The starting design is a nanobody modelled against a bacterial ACT domain-containing protein. It sits across the target's strands and the neighbouring loops and helices, using all three CDR loops and part of its framework.

Target sequence: MDFTIQRQLSIAIENKPGRLAAIGRLMAGCGVNIKDICVVDNVEQGMIRLITSDPAACKAQLASEGHVALEADVIVLILKDRPGQLEAVGSALNQAGINIDYAYGSEDAREEELRLIIKVSNLKKAAEVLSSLEA

Starting binder sequence: QVQLQESGGGLVQPGGSLRLSCAASGFTFSDQHMYWVRQAPEKGLEWVSTILDDGDSKYYKDSVKGRFTVSRDNAKNTLYLQMNSLKPEDAAQYYCAANFEYYYDDSYYRGQGTQVTVSS

Here is the predicted structure of the unmutated complex.
């Protein structure tokens, strides 16, 4: 199965109105494309997870404006709209003893595909498992 | 300005070897995960190999495992692909890419490519 490894940025944010617009303005200043965004909230604090076209440039721009971004490597899969593909991925990782810490995704209805982003407990092992898995 | 320039392609017989190079400039090469992808005639882009910015974490498409070796020299801003035991199905235009992914063609950098032809 084909996959990529992307460097995700995570930024702590206050749970207040306008926070997404503020991040959007910062990203516009970086000159990079946002590929994926995931907002994770709790009662007092939120986090924004970003996948961009140039994570190093984006991290530097965020730092210059006072935002500390944490880096993590995540696996990105493109799954076809077929029965059982998500189950096959989940089962293969589980049999290898690999936890999925979190996942988020998006759908391209024109291509009938799911773009799935997963953070795993063992990146190297997960990549080996997925490289051998049939699409 | 970001530039990626592949070289080292050519014509080889089945079982032969080639070493591809990719010279990179215009970005911090040592901070980027790097990729080899290929495109055969009438086919889409196919992922071949990934090497993380640490230079040690390497991943391969199953069909090239054991035959291809990816490496990088962060001091020289250069990505390499050693291709051994080449097969006719390996014939393609080979590209190096920074932050490659299938879904968003405009969201990563790649070069012009170098042609690999395998024929008897």
């Amino acid at each position: 199965m084909d996959f990529t490894i992307q460097r995700q940025l995570s930024i702590a944010i206050e749970n207040k109105p306008g926070r997404l617009a503020a991040i959007g303005r910062l990203m516009a200043g970086c000159g990079v494309n946002i590929k994926d965004i995931c907002v994770v909230d709790n009662v007092e604090q939120g986090m924004i997870r970003l996948i961009t076209s140039d994570p190093a440039a984006c991290k530097a721009q965020l730092a210059s404006e006072g935002h500390v971004a944490l880096e993590a490597d995540v696996i990105v899969l493109i799954l076809k709209d077929r029965p059982g593909q998500l189950e096959a991925v989940g089962s293969a990782l589980n049999q290898a003893g690999i936890n999925i810490d979190y996942a988020y995704g998006s759908e391209d209805a024109r291509e009938e595909e799911l773009r799935l982003i997963i953070k795993v407990s063992n990146l190297k092992k997960a990549a080996e498992v997925l490289s051998s898995l049939e699409a | 300005q970001v530039q990626l320039q592949e070289s080292g392609g050519g014509l080889v017989q089945p079982g032969g070897s080639l070493r591809l190079s990719c010279a990179a400039s215009g970005f911090t090469f040592s901070d980027q995960h790097m990729y080899w992808v290929r495109q055969a005639p009438e086919k889409g882009l196919e992922w071949v190999s990934t090497i993380l910015d640490d230079g040690d974490s390497k991943y391969y498409k199953d069909s090239v495992k054991g035959r291809f070796t990816v490496s990088r020299d962060n001091a020289k801003n250069t990505l390499y692909l050693q291709m051994n035991s080449l097969k006719p199905e390996d014939a393609a235009q080979y590209y190096c890419a920074a932050n490659f992914e299938y879904y968003y063609d405009d969201s990563y950098y790649r070069g012009q490519g170098t042609q690999v032809t395998v024929s008897s």

Residues are numbered sequentially along each chain, without an antibody numbering scheme. In the binder's CDR3, Phe100 rests on target Thr4, and Glu101 forms salt bridges with target Lys35 and Arg115. CDR1 hydrogen-bonds to target Asp54 and Asp73. In CDR2, Asp53 pairs with target Arg7, while Tyr59 lies between a target strand and helix.

Structures and outcomes alike are computed, so the effect of each change is inferred from prediction rather than measured. Each step is made on, and compared with, the best design so far, called the template.

## Step 1: position 104

The first change is aspartate in place of Tyr104; relative to the template, predicted binding stays about the same. The CDR3 tyrosine lies against target Lys35 and Arg115, whereas the aspartate finds no lasting partner despite its complementary charge. The ring's packing therefore seems dispensable here. The template keeps Tyr104.

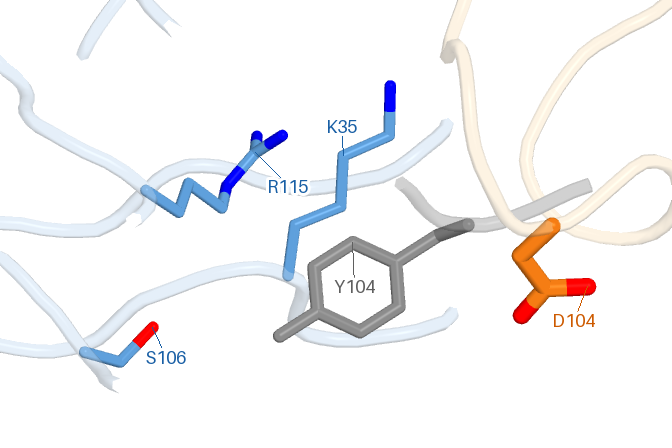
Aspartate (orange) in place of binder Tyr104 (gray), with target Lys35, Ser106 and Arg115 in blue. Throughout, dashed lines are the polar contacts of just the one model drawn; a bond that most other predictions lack is treated as absent in the text.

## Step 2: position 32

Bearing tyrosine in place of Gln32, the binder is predicted to bind the target more strongly. Both residues hydrogen-bond from CDR1 to target Asp54, but tyrosine also rests against that residue and target Ala56. The gain plausibly comes from covering more surface while keeping the polar link. This variant becomes the template.

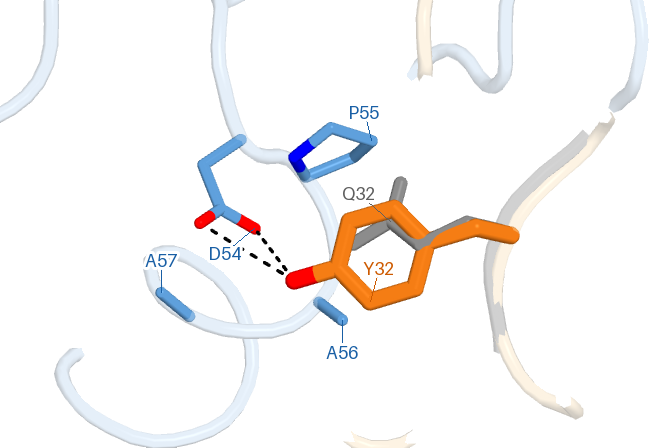
Tyrosine in place of binder Gln32, beside target Asp54, Pro55, Ala56 and Ala57.

## Step 3: positions 32 and 101

Judged against the template, a variant with glutamate in place of Tyr32 and aspartate in place of Glu101 has a modelled hold that is neither clearly firmer nor looser. Glu32 gives up the contacts with target Asp54 and Ala56. Asp101 keeps both salt bridges, though it stops packing against target Lys35, and the backbone of binder Asp31 gains a hydrogen bond to target Arg7. A loss and a gain may be cancelling, but this pair cannot show that. Neither change is kept.

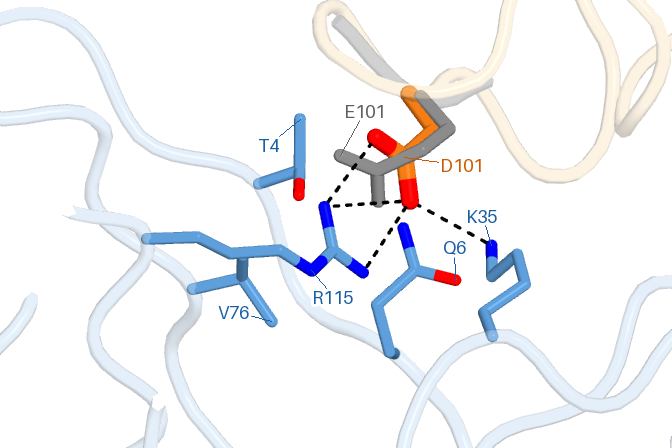
Aspartate in place of binder Glu101, with target Gln6, Lys35 and Arg115.

## Step 4: positions 100 and 103

Threonine in place of Phe100, with aspartate in place of Tyr103: a worse binder, by prediction. Phe100 packs against target Thr4 and bonds through its backbone to target Gln6, while threonine only grazes that area. Asp103 loses the tyrosine's contacts with target Ile78 and Arg115, and binder Tyr102 loses a hydrogen bond to target Asp2. Removing either CDR3 ring could account for the decline. The template stands.

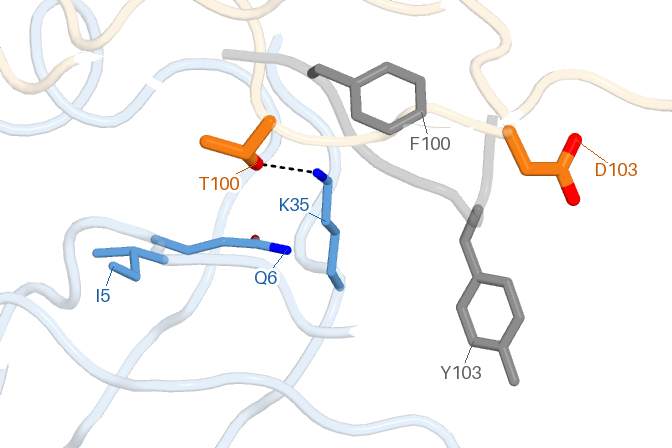
Threonine and aspartate in place of binder Phe100 and Tyr103, with the old binder laid onto the new pose near target Ile5, Gln6 and Lys35.

## Step 5: position 33

With tyrosine in place of His33, the binder's predicted hold on the target loosens. The larger CDR1 ring keeps histidine's contacts with target Ile5 and Asp73, hydrogen bond included, and also reaches target Gln6 and Arg7. Further contacts appear elsewhere, but binder Leu52 leaves target Ile5 and binder Tyr109 loses its bond to target Asp54. The extra bulk may shift the fit, although the contacts do not clearly explain the result. His33 stays.

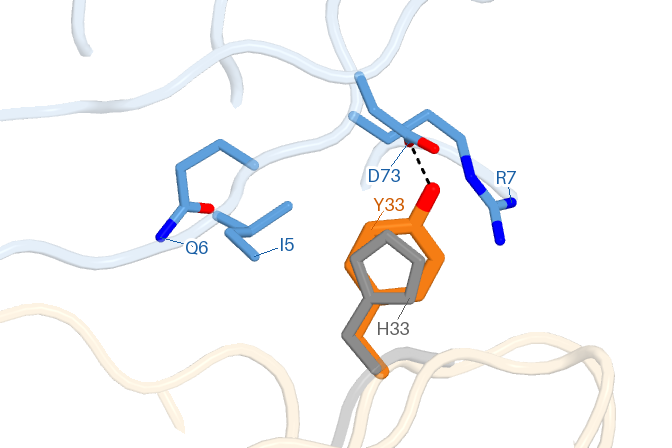
Tyrosine in place of binder His33, among target Ile5, Gln6, Arg7 and Asp73.

## Step 6: positions 32 and 59

This step puts alanine in place of Tyr32 and lysine in place of Tyr59; computed binding deteriorates sharply. The variant cannot be placed reliably on the target. In the template, Tyr59 spans target Phe3, Ile5, Lys124 and Ala127, a largely nonpolar patch with a positive charge that would probably suit lysine poorly. Alanine also removes the ring beside target Asp54, so the loss cannot be assigned to one change. Both are dropped.

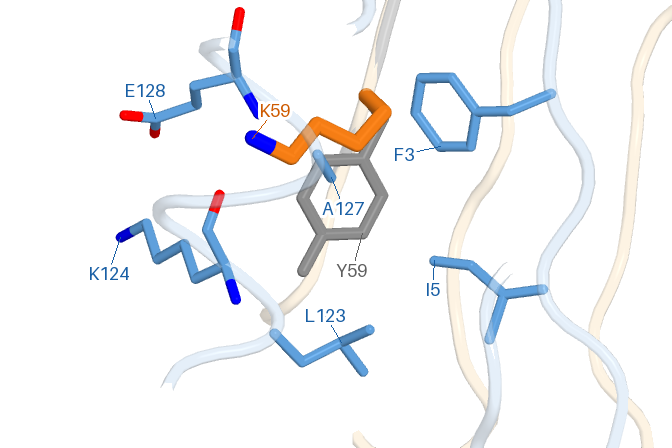
Lysine in place of binder Tyr59, laid onto the template's pose near target Phe3, Ile5, Lys124 and Ala127.

## Step 7: position 99

Bearing tryptophan in place of Asn99, the binder is expected to bind with much the same strength. The CDR3 asparagine bonds to the backbone of target Ser53 and touches target Pro55. Tryptophan instead bonds to target Gln6 and leans on target Lys35 and Ser53. Other binder residues both gain and lose packing, suggesting that a large ring fits through a roughly even trade. The template retains Asn99.

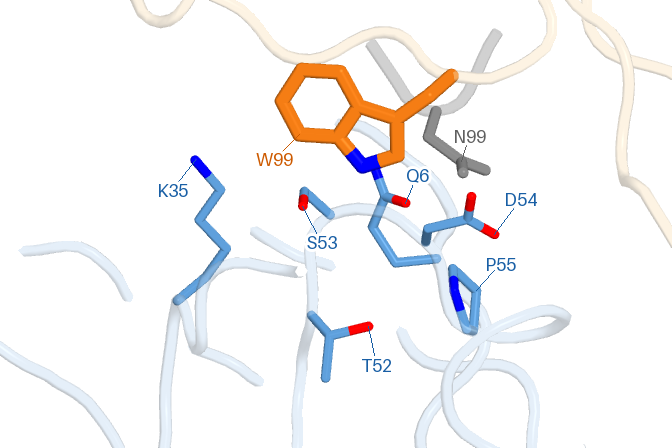
Tryptophan in place of binder Asn99, with target Gln6, Lys35, Ser53 and Pro55.

## Step 8: position 100

Judged against the template, the variant with threonine in place of Phe100 has a looser predicted hold. The backbone bond to target Gln6 survives, but the packing against target Thr4 goes. Binder Tyr103 also leaves target Arg115, while binder Tyr108 meets target Ser53. This part of step 4 is thus costly by itself, probably because threonine cannot fill the ring's space. Phe100 stays.

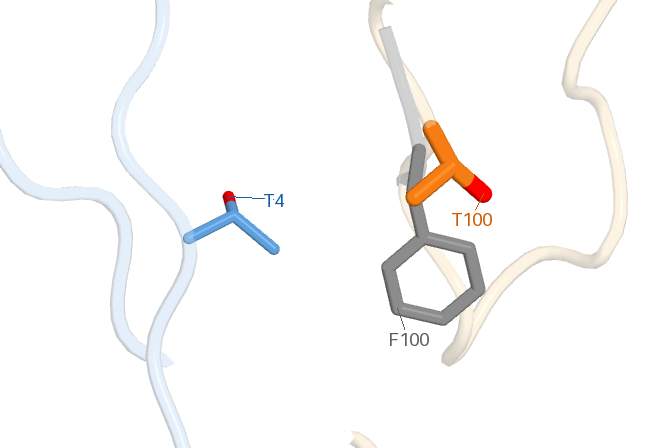
Threonine in place of binder Phe100, beside target Thr4.

## Step 9: position 107

Tyrosine in place of Ser107: essentially no change in predicted binding. The CDR3 serine already touches target Lys35 and Ser53, and tyrosine extends that contact to target Asn33. The added surface seems to contribute little, and the change is not carried forward.

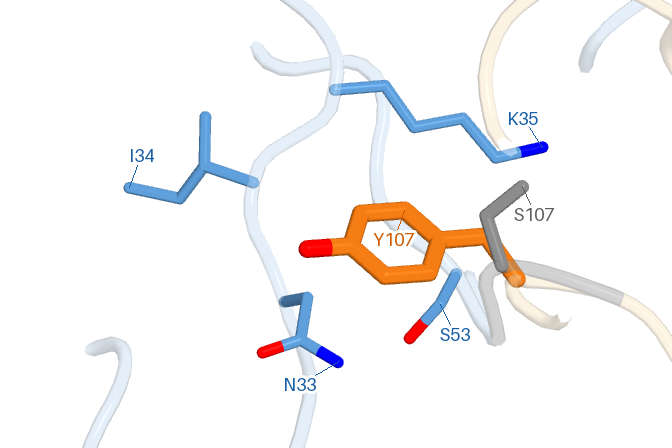
Tyrosine in place of binder Ser107, near target Asn33, Lys35 and Ser53.

## Step 10: position 99

With aspartate in place of Asn99, the modelled hold loosens greatly, and no dependable pose emerges. Aspartate has nearly asparagine's shape, but lacks the amide that can donate a hydrogen bond to the backbone of target Ser53. It would also bring a negative charge near target Asp54. Since tryptophan is tolerated without that bond, charge is the likelier cause. The template is unaltered.

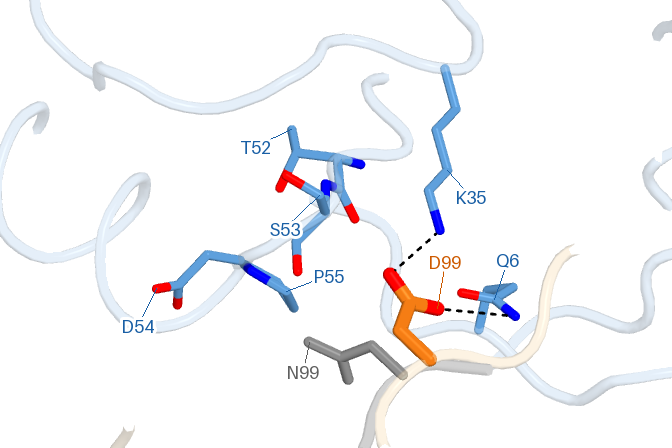
Aspartate in place of binder Asn99, with target Lys35, Ser53, Asp54 and Pro55.

## Step 11: positions 32 and 53

Here the changes are glutamate in place of Tyr32 and serine in place of Asp53; relative to the template, predicted binding deteriorates. Glu32 again loses touch with target Asp54 and Ala56, and the serine forfeits the salt bridge to target Arg7. Binder Trp47 leaves target Phe3, and binder Tyr59 trades target Ile5 for Glu128. Comparison with step 3 hints that the salt bridge matters, but neither change is tested alone. Both are set aside.

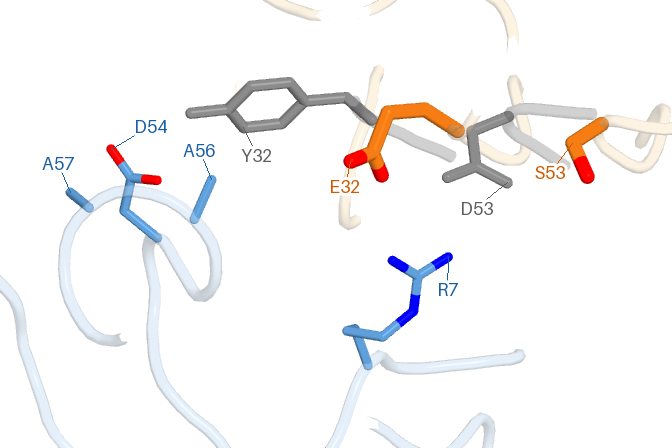
Glutamate and serine in place of binder Tyr32 and Asp53, with target Arg7, Asp54 and Ala56.

## Step 12: position 100

Bearing lysine in place of Phe100, the binder is predicted to bind far less strongly. Its placement is too uncertain for new contacts to be read. A flexible, charged chain is presumably a poor substitute for the ring against target Thr4, consistent with the milder loss from threonine. The template keeps Phe100.

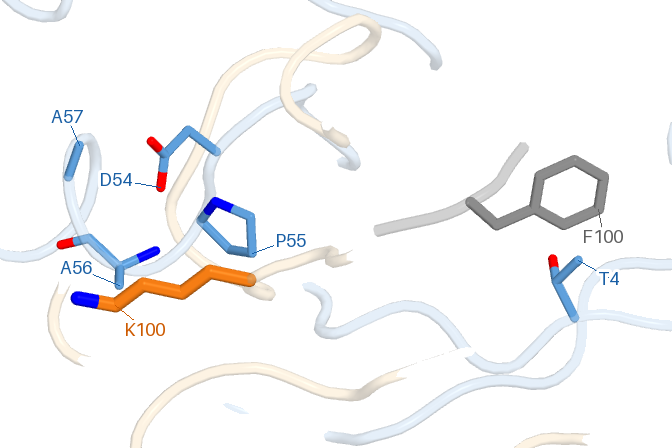
Lysine in place of binder Phe100, laid onto the template's pose near target Thr4, Asp54 and Pro55.

## Step 13: positions 99 and 103

Judged against the template, the variant with histidine in place of Asn99 and glutamine in place of Tyr103 has a firmer computed hold. His99 rests against target Ser53, giving up the bond to its backbone and the contact with target Pro55. Gln103 preserves the packing against target Ile78 and Arg115, so that contact needs no ring.

Elsewhere, binder His33 moves from target Ile5 to Arg7 and binder Tyr59 reaches target Leu123, while binder Tyr35 and Leu52 lose packing. The same shifts bring no gain in step 7, so they do not explain this one. Neither change can be credited separately, and both enter the template.

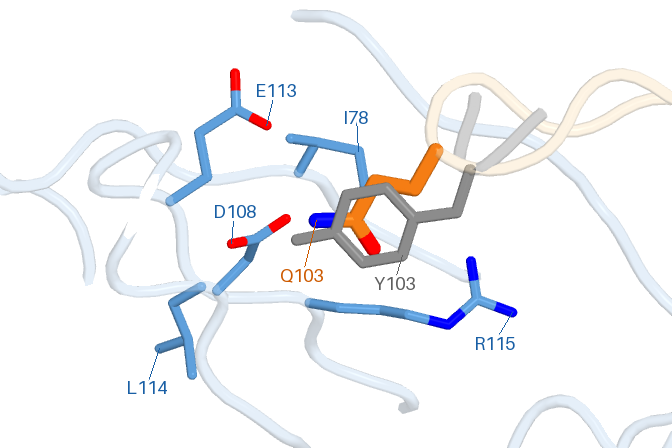
Glutamine in place of binder Tyr103, beside target Ile78, Glu113 and Arg115.

## Step 14: positions 32 and 100

Tryptophan in place of Tyr32, with leucine in place of Phe100: a far worse binder in the prediction, with no trustworthy pose. Tryptophan is bulkier than the tyrosine beside target Asp54 and lacks its hydroxyl, while leucine offers target Thr4 no flat ring. Broad chemical similarity appears insufficient at one or both sites. Neither change is kept.

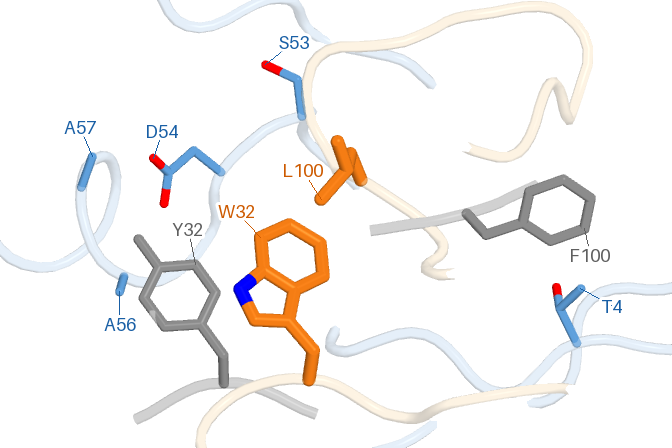
Tryptophan and leucine in place of binder Tyr32 and Phe100, with target Thr4, Asp54 and Ala56.

## Step 15: position 108

With arginine in place of Tyr108, the expected hold on the target is about unchanged. The tyrosine has no consistent target partner, and arginine merely brushes target Gly31. This CDR3 position seems too peripheral for the new charge to matter. Tyr108 stays.

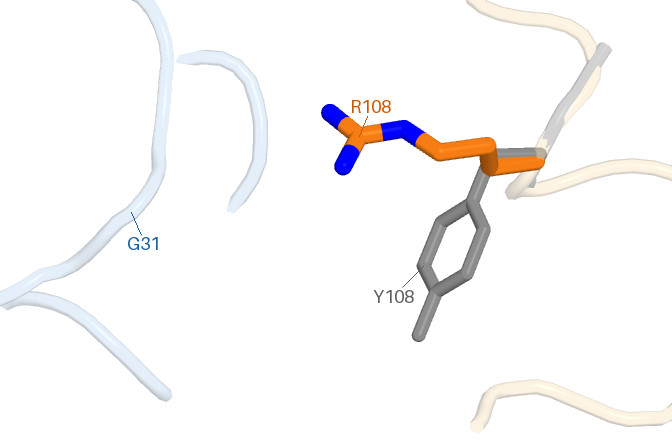
Arginine in place of binder Tyr108, near target Gly31.

## Step 16: position 101

This step puts aspartate in place of Glu101; relative to the template, predicted binding improves. The shorter acid keeps the packing against target Lys35 and the salt bridges to target Lys35 and Arg115, and adds a hydrogen bond to target Gln6. That glutamine also gains contact with binder His99 and loses its bond to the backbone of binder Phe100.

Aspartate may hold its charge among these partners with less flexibility to give up. Its benefit could have been masked by Glu32 in step 3, although the template also differs. The change is carried forward.

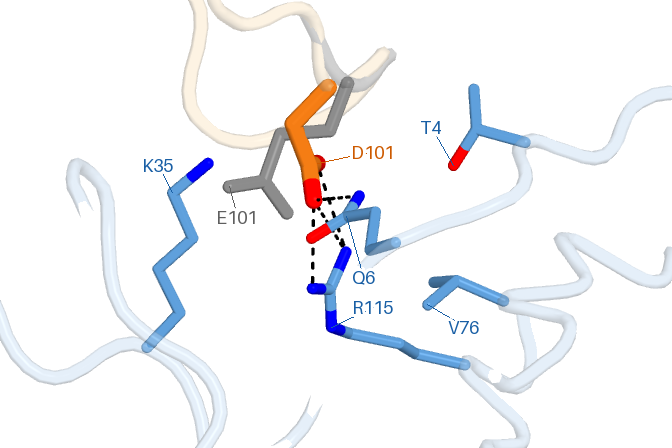
Aspartate in place of binder Glu101, among target Thr4, Gln6, Lys35, Val76 and Arg115.

## Step 17: positions 101 and 102

Bearing threonine in place of Asp101 and methionine in place of Tyr102, the binder is predicted to bind much less strongly and has no reliable placement. Threonine removes the charge that pairs with target Lys35 and Arg115, and methionine replaces a ring lying on target Asp2 and Thr4. Losing the salt bridges is a plausible cause, but the two effects cannot be separated. Both changes are dropped.

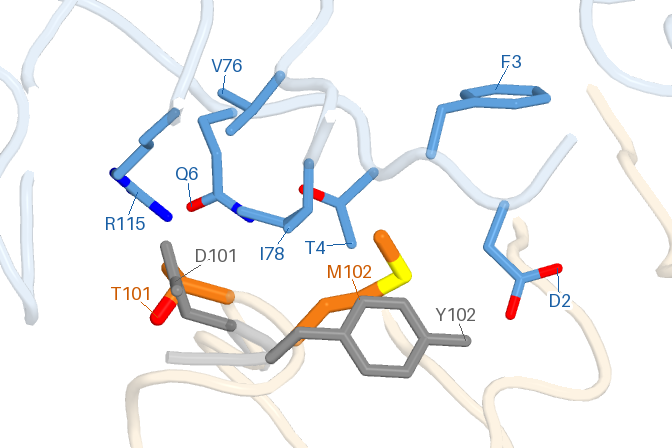
Threonine and methionine in place of binder Asp101 and Tyr102, with target Asp2, Thr4, Gln6 and Arg115.

## The final design and what the target favors

The best design is the template from step 16, predicted to bind far better than the start, with a confidently modelled interface. It differs by Tyr32, His99, Asp101 and Gln103.

Final binder sequence: QVQLQESGGGLVQPGGSLRLSCAASGFTFSDYHMYWVRQAPEKGLEWVSTILDDGDSKYYKDSVKGRFTVSRDNAKNTLYLQMNSLKPEDAAQYYCAAHFDYQYDDSYYRGQGTQVTVSS

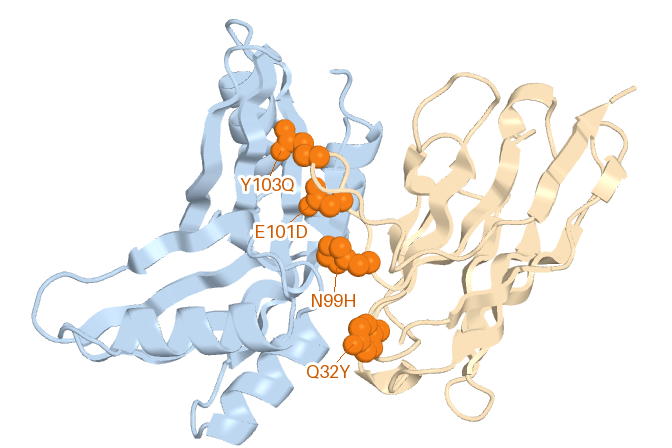
The whole final complex, with the target pale blue, the binder pale orange and the side chains that differ from the start as orange spheres.

The predictions favor a CDR3 with phenylalanine at 100 against target Thr4 and a short acid at 101 between target Gln6, Lys35 and Arg115. Histidine at 99 and glutamine at 103 are favored as a pair. In CDR1, they favor tyrosine at 32, both packing and bonding to target Asp54, and histidine at 33 beside target Asp73. Keeping binder Asp53 for its salt bridge, and the rings of binder Tyr59 and Tyr102 for packing, also looks prudent, though that evidence comes only from paired changes.

Binder positions 104, 107 and 108 each tolerate the one substitution tried, with no predicted gain. The predictions disfavor an acid at 99, threonine or lysine at 100, and the bulkier tyrosine at 33, even though it touches more of the target.